# Editing a minibinder against a bacterial LysR-type HTH domain protein

The starting design was a 75-residue minibinder against a bacterial HTH lysR-type domain-containing protein. All structures and outcomes here were computed, and none was tested experimentally.

Target: MREFVMDLKVKWWLEKDGGLVLGKGRCMLLEAIDQQGSLREAARICGISYRAAWGKLRASEERLGEALAKSQPGKRGMKITPRARQLLKVFHSIDQKLEEATAAIVKKSLEE

Starting binder: SEPRAPATDEDRERLRRYFRDDGDDGDDADFLDPENLRKFDLPLGEFRVRLYVLSSSRNPEEDAEEVARAARAAL

Computed backbone of the complex, before any changes:
């Protein structure tokens, strides 16, 4: 079975100036912030410590040169920025196309 | 922009670093020492899209090129 079992894996991310800005993990973190309004809860959902989540968020912001999440004035919690929402849309559009292509390749291989 | 050479030891170190940084360490063993890992670098405005494809099929280069073609079409 080994030589006829299809194993197709894809890893991709967005870089700027040689640094990771956005990959699948960062996307999950930003989405969790958007859904929960809280970095602490987003970290819990992503299975990482609060400190790790904060560090990852700030590292991406530093590499991008723009904020991705901000505290809301006069409110508790955190909200992702319009820039982060734009980047999430771009990332998901590309990721969906890659998932579709991967599935098609695997399906074609199995139909033989 | 022409195809780059196949993935190297430097690419494996880059992948290990990004798996750690992105919090996705479940897949890193499969990418660290693959027989048919292919690398693609695609421009997207101010960004660079880094794409690595591992295929164990009979046509790993064709699979990788098809994935890369899908990425280019999405850009």
């Amino acid at each position: 079975m080994r030589e006829f079992v299809m194993d197709l894996k894809v890893k991709w991310w967005l870089e700027k100036d040689g640094g990771l800005v956005l990959g699948k993990g960062r996307c999950m973190l930003l989405e969790a912030i958007d859904q929960q309004g809280s970095l602490r809860e987003a970290a819990r959902i992503c299975g990482i410590s609060y400190r790790a989540a904060w560090g990852k968020l700030r590292a991406s912001e530093e590499r991008l040169g723009e904020a991705l999440a901000k505290s809301q004035p006069g409110k508790r919690g955190m909200k992702i920025t319009p820039r982060a929402r734009q980047l999430l849309k771009v990332f998901h559009s590309i990721d969906q196309k890659l998932e579709e292509a991967t599935a098609a390749i695997v399906k074609k291989s199995l139909e033989e | 922009s022409e195809p780059r050479a196949p993935a190297t030891d430097e690419d494996r170190e880059r992948l290990r670093r990004y798996f750690r940084d992105d919090g996705d360490d479940g897949d890193d063993a499969d990418f660290l020492d693959p027989e048919n890992l292919r690398k693609f670098d695609l421009p997207l405005g101010e960004f660079r899209v880094r794409l690595y494809v591992l295929s164990s099929s009979r046509n790993p280069e064709e699979d990788a090129e098809e994935v890369a073609r899908a990425a280019r079409a999405a850009l």

The binder's second strand paired with a target strand through backbone hydrogen bonds to target K9, K11, W13 and E15. Its first helix covered target K11, W13 and L20, while its third lay against the target helix carrying I94 and I105. Edits always refer to binder residues, and the parent sequence means the best design so far.

## Round 1: F19Y, L54Y, A71M

Under F19Y, L54Y and A71M, predicted interaction with the target was essentially unaffected. Y19 still touched target K11, strand residue Y54 added target D7, and M71 reached from the third helix to target W12, I94 and L98. The added contacts did not displace the parent sequence.

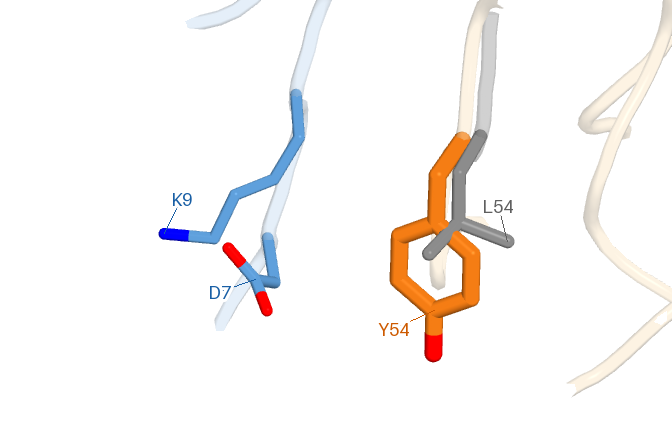
L54Y beside target D7 and K9, with the old side chain gray, the new one orange and target residues blue. Each close-up shows one of several predicted models, with close polar atoms joined by dashes; only those that persist from model to model count as bonds in the text.

## Round 2: F47L, R48G, Y52F

Once F47L, R48G and Y52F were introduced, modelled binding became neither tighter nor weaker. L47 kept target K16 but lost V21, L64 and L87. G48 and F52 preserved the strand pairing, which uses backbone atoms.

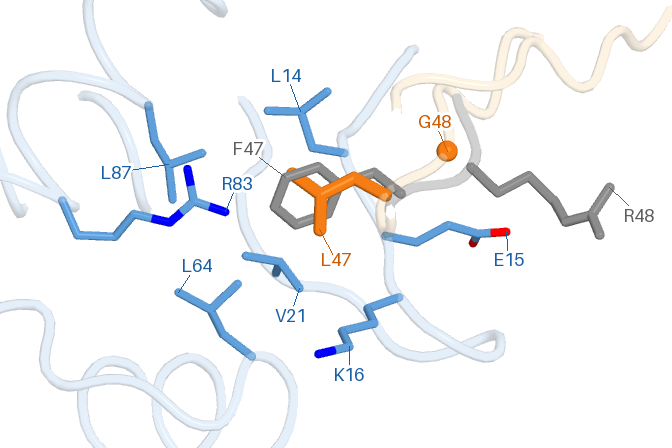
F47L and R48G near target E15, K16, V21, L64 and L87.

## Round 3: R50K, L51M, A70Y

With R50K, L51M and A70Y in place, the binder was predicted to match the parent sequence. K50 lost the salt bridge to target E15. Still hydrophobic, M51 touched target V10 and L98 besides W12, and Y70 met target K97, E100 and A101. Gains and losses may have cancelled.

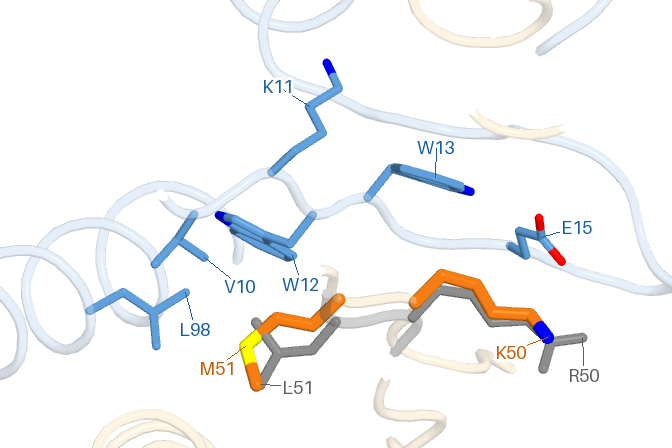
R50K and L51M near target V10, W12, W13, E15 and L98.

## Round 4: Y18F, R50K, E66Q

For Y18F, R50K and E66Q, predicted affinity stayed level. Target E15 lost both the hydrogen bond from binder Y18 and the salt bridge from binder R50, suggesting neither was essential. Q66 still rested on target I105.

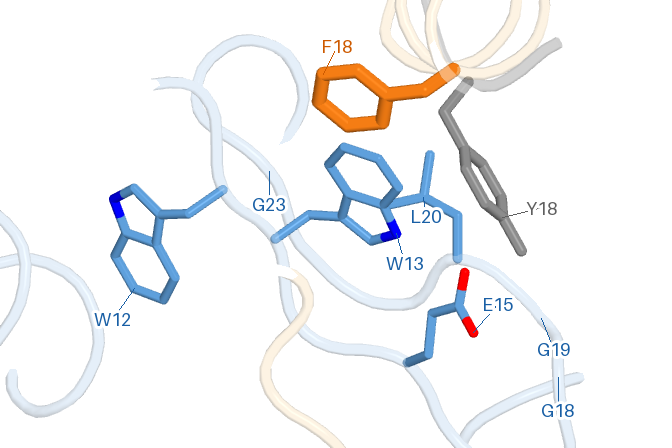
Y18F near target W13, E15 and L20.

## Round 5: D21E, R58P, V67L

Following D21E, R58P and V67L, computed binding was about the same. In the third helix, V67 had touched only target V10, whereas the longer L67 also reached L8, L98, A101, T102 and I105. E21 kept the salt bridges to target R26 and R63, but P58 lost target F4.

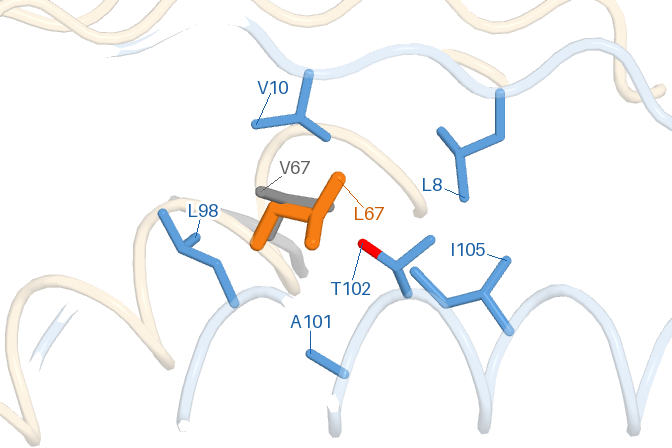
V67L among target L8, V10, L98, A101, T102 and I105.

## Round 6: F19G, D22P, L51Q

Under F19G, D22P and L51Q, predicted interaction was strongly disfavoured. G19 hardly reached target K11. At the first helix's end, D22 had hydrogen-bonded to the backbone of target K24, G25 and R26 and formed a salt bridge with R26; P22 kept only a bond to G25, shifting toward target I48 and K56. Q51 put a polar amide against target W12. Any of these could have contributed.

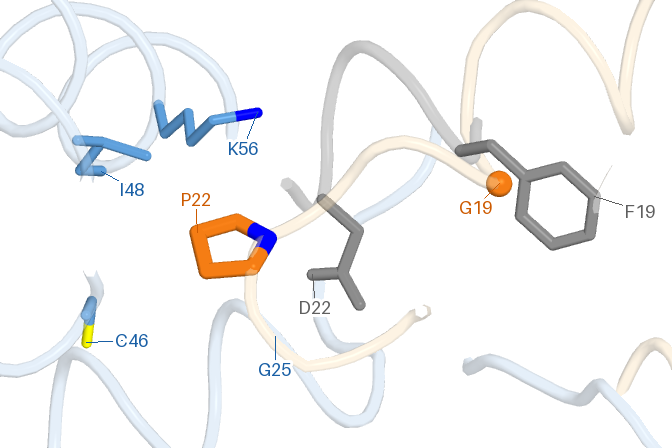
D22P and F19G with target G25, I48 and K56, the old binder overlaid on the new pose.

## Round 7: F47Y, L51E, S56G

Once F47Y, L51E and S56G were introduced, the design became a much weaker binder in the prediction. Y47 kept most of its packing and hydrogen-bonded to target R83. E51, however, only grazed target W12, and G56 lost the hydrogen bonds to target D7. A charge in a hydrophobic site and a frayed strand end are both plausible causes.

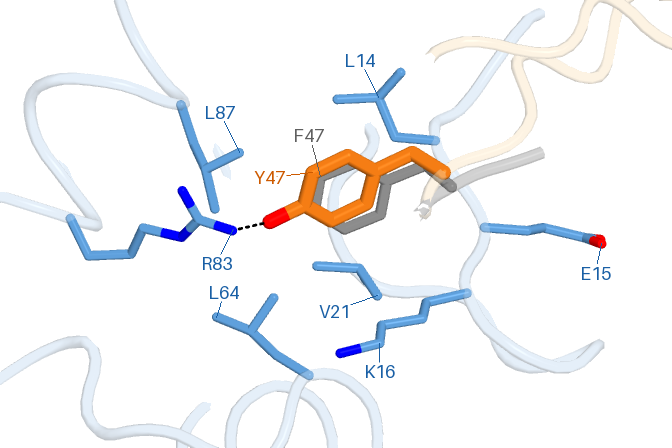
F47Y near target K16, L64, R83 and L87.

## Round 8: F47L, L54I, L75F

With F47L, L54I and L75F in place, modelled binding matched the parent sequence. L47 again touched only target K16, I54 kept just the backbone bond to target K9, and F75 stayed on target I94. The ring at binder position 47 looked dispensable.

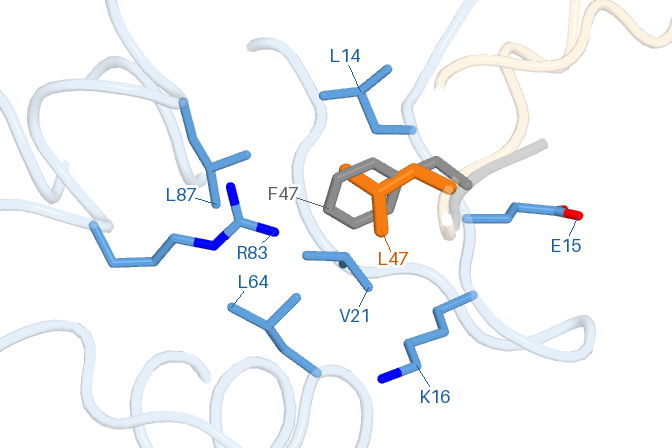
F47L near target K16, V21, L64 and L87.

## Round 9: R14A, L44F, L54Y

For R14A, L44F and L54Y, predicted affinity rose, and this became the parent sequence. In the first strand, L44 had only brushed target V90 and I94, while F44 settled against both. Y54 added target D7. In the first helix, A14 gave up the salt bridge to target E15 and most contact with W13, while nearby binder Y18 gained target G23 and K24.

Better hydrophobic filling by F44 is a reasonable explanation, especially since L54Y had brought no gain in round 1, but no edit was isolated.

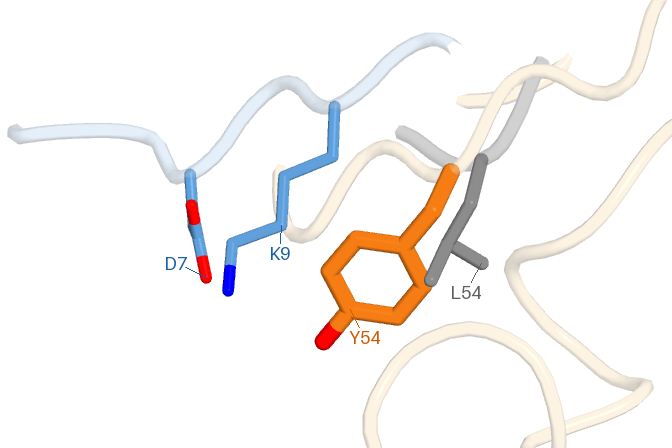
L54Y beside target D7 and K9.

## Round 10: L51K, Y52H, E66P

Following L51K, Y52H and E66P, predicted binding was sharply reduced, and no reliable pose emerged. The old residues had touched target W12, W13 and I105, respectively. Lysine put a charge at a hydrophobic strand position, and proline could have disrupted the third helix, but without a pose these remain guesses.

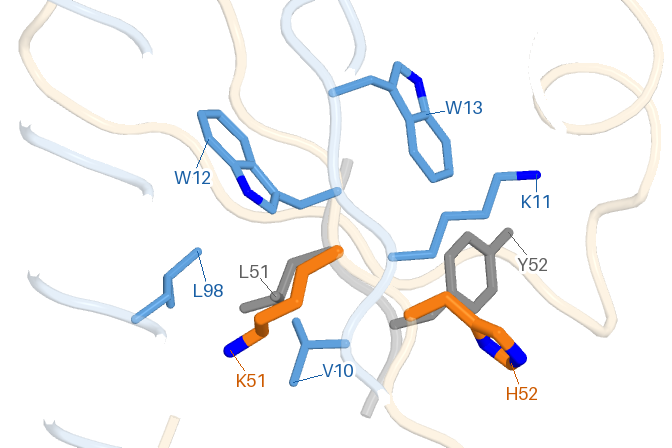
Y52H and L51K with target K11, W12 and W13.

## Round 11: E46D, R48A, V67L

Under E46D, R48A and V67L, computed interaction was largely unaffected. L67 again filled the hydrophobic patch around target V10 and L98, and A48 kept its backbone bond to target E15. The shorter loop residue D46 lost the salt bridges to target K16 and R83, possibly offsetting a packing gain.

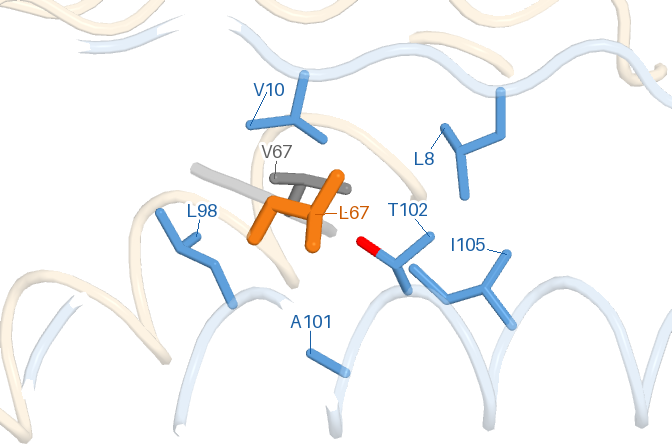
V67L among target L8, V10, L98 and I105.

## Round 12: D24A, L51V, R58M

Once D24A, L51V and R58M were introduced, predicted binding became neither tighter nor weaker. Loop residue A24 lost the salt bridge to target K11, but binder D25 took it over. V51 kept hydrophobic contact with target W12, while M58 let go of target F4.

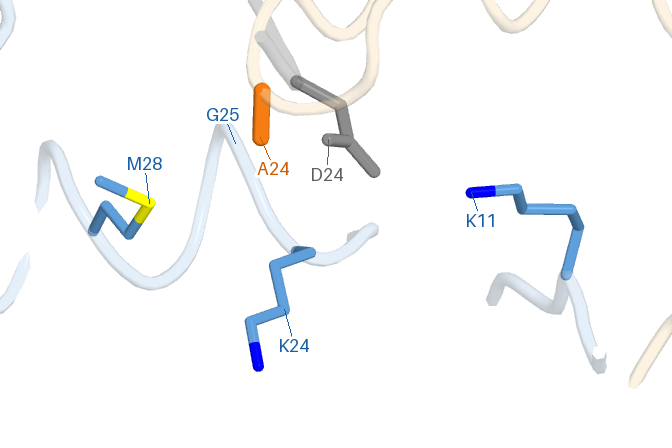
D24A near target K11 and K24.

## Round 13: F31M, E66D, L75V

With F31M, E66D and L75V in place, the binder was expected to match the parent sequence. M31, in the second helix, kept target K9 and K11 but lost V10. D66 and V75 still reached target I105 and I94, respectively, despite being shorter.

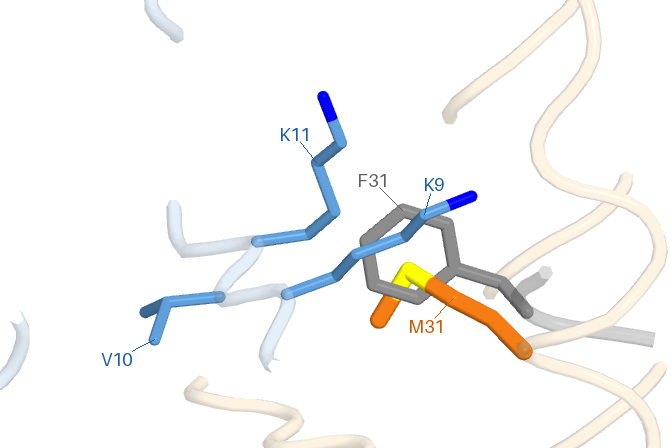
F31M beside target K9, V10 and K11.

## Round 14: F44W, R48A, Y54R

For F44W, R48A and Y54R, predicted affinity fell. W44 lost the packing on target V90 and I94, perhaps because it was too bulky. R54 kept the backbone bond to target K9 but no longer lay against D7 or K9, and it brought a positive charge near that lysine. A48 kept its backbone bond and had been tolerated earlier, so the other two edits were likelier causes.

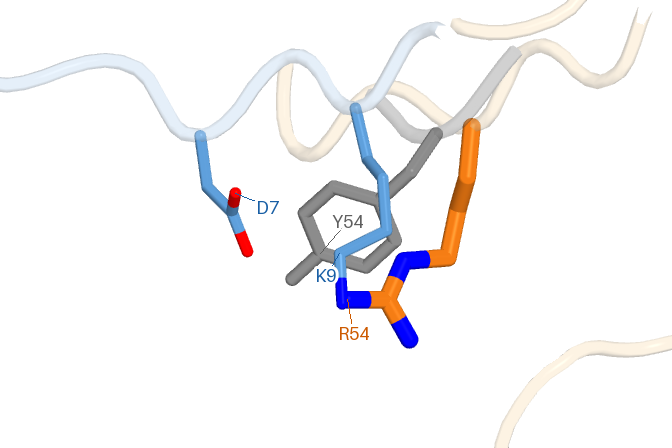
Y54R beside target D7 and K9.

## Round 15: F31S, F47K, D63Q

Following F31S, F47K and D63Q, modelled binding was about the same, although the pose shifted. S31 lost its contacts along the target strand, and Q63 left target I105. K47 traded hydrophobic packing for a salt bridge to target E66, which may have compensated.

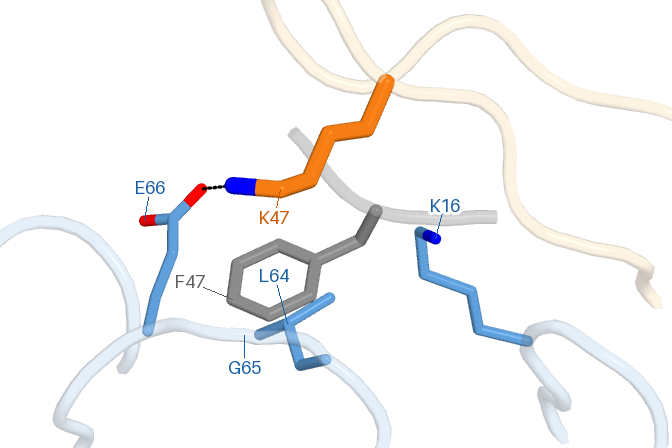
F47K near target K16, L64 and E66, the old binder overlaid on the new pose.

## Round 16: D21E, D28V, V67L

Under D21E, D28V and V67L, predicted interaction was favoured, and all three edits entered the parent sequence. L67 again extended from target V10 to L8, L98, A101, T102 and I105, and binder L51 gained target L98. E21 kept the backbone hydrogen bonds to target R26 and K56, while position 28 had no stable target contact before or after.

Hydrophobic filling is the most visible explanation. However, V67L had brought no net gain in rounds 5 and 11, so the other edits and the background probably mattered.

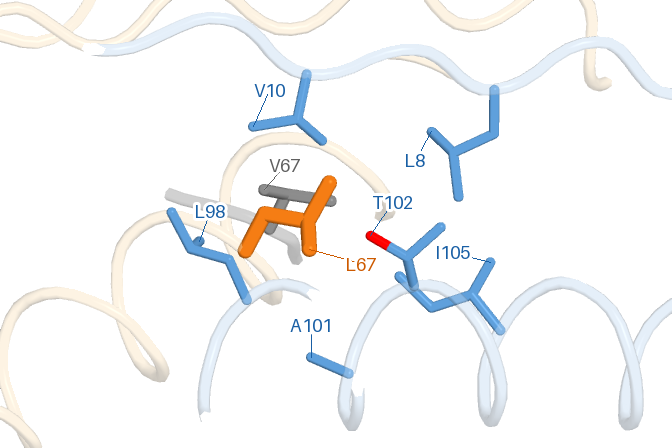
V67L among target L8, V10, L98, A101, T102 and I105.

## Round 17: A5Y, L37A, R48A

Once A5Y, L37A and R48A were introduced, predicted binding became neither tighter nor weaker. Positions 5 and 37 made no lasting target contact with either side chain, and A48 retained the backbone bond to target E15.

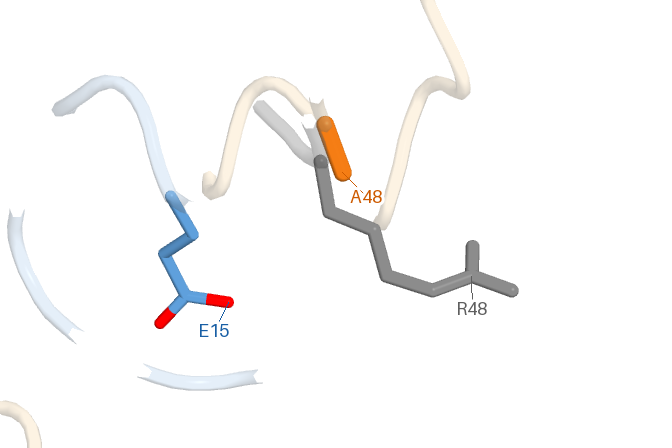
R48A beside target E15.

## What this target wants from a binder

The best design came from round 16 and carried R14A, D21E, D28V, L44F, L54Y and V67L. It was predicted to bind better than the start, with a confidently modelled interface.

Final binder: SEPRAPATDEDREALRRYFREDGDDGDVADFLDPENLRKFDLPFGEFRVRLYVYSSSRNPEEDAEELARAARAAL

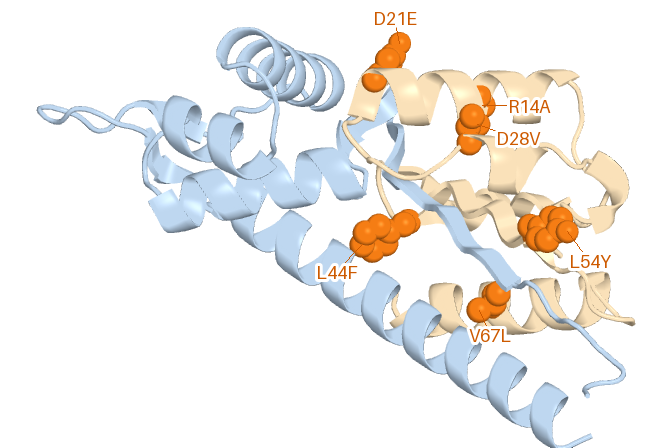
The final complex, with the target pale blue, the binder pale orange and side chains changed from the start as orange spheres.

The predictions favour a binder strand, running from position 48 to S56, paired with the target backbone from E15 to D7. Binder position 51, against target W12, suited leucine, methionine or valine. Every variant with a polar or charged residue there fared far worse, though each carried other edits.

They also favour hydrophobic packing along the target helix, with binder F44 at target V90 and binder L67 between target V10, L98 and I105. Aromatics at binder 18 and 52 covered target W13, and Y54 lay against target D7. Binder D22 supplied hydrogen bonds to the target backbone from G23 to R26.

Binder positions 47, 48 and 58 were permissive, and several salt bridges appeared expendable. Besides polar residues at 51, the changes to avoid are those that appeared only in poorer designs, notably glycine at 19 or 56, proline at 22 or 66, tryptophan at 44, histidine at 52 and arginine at 54, although none was tested alone.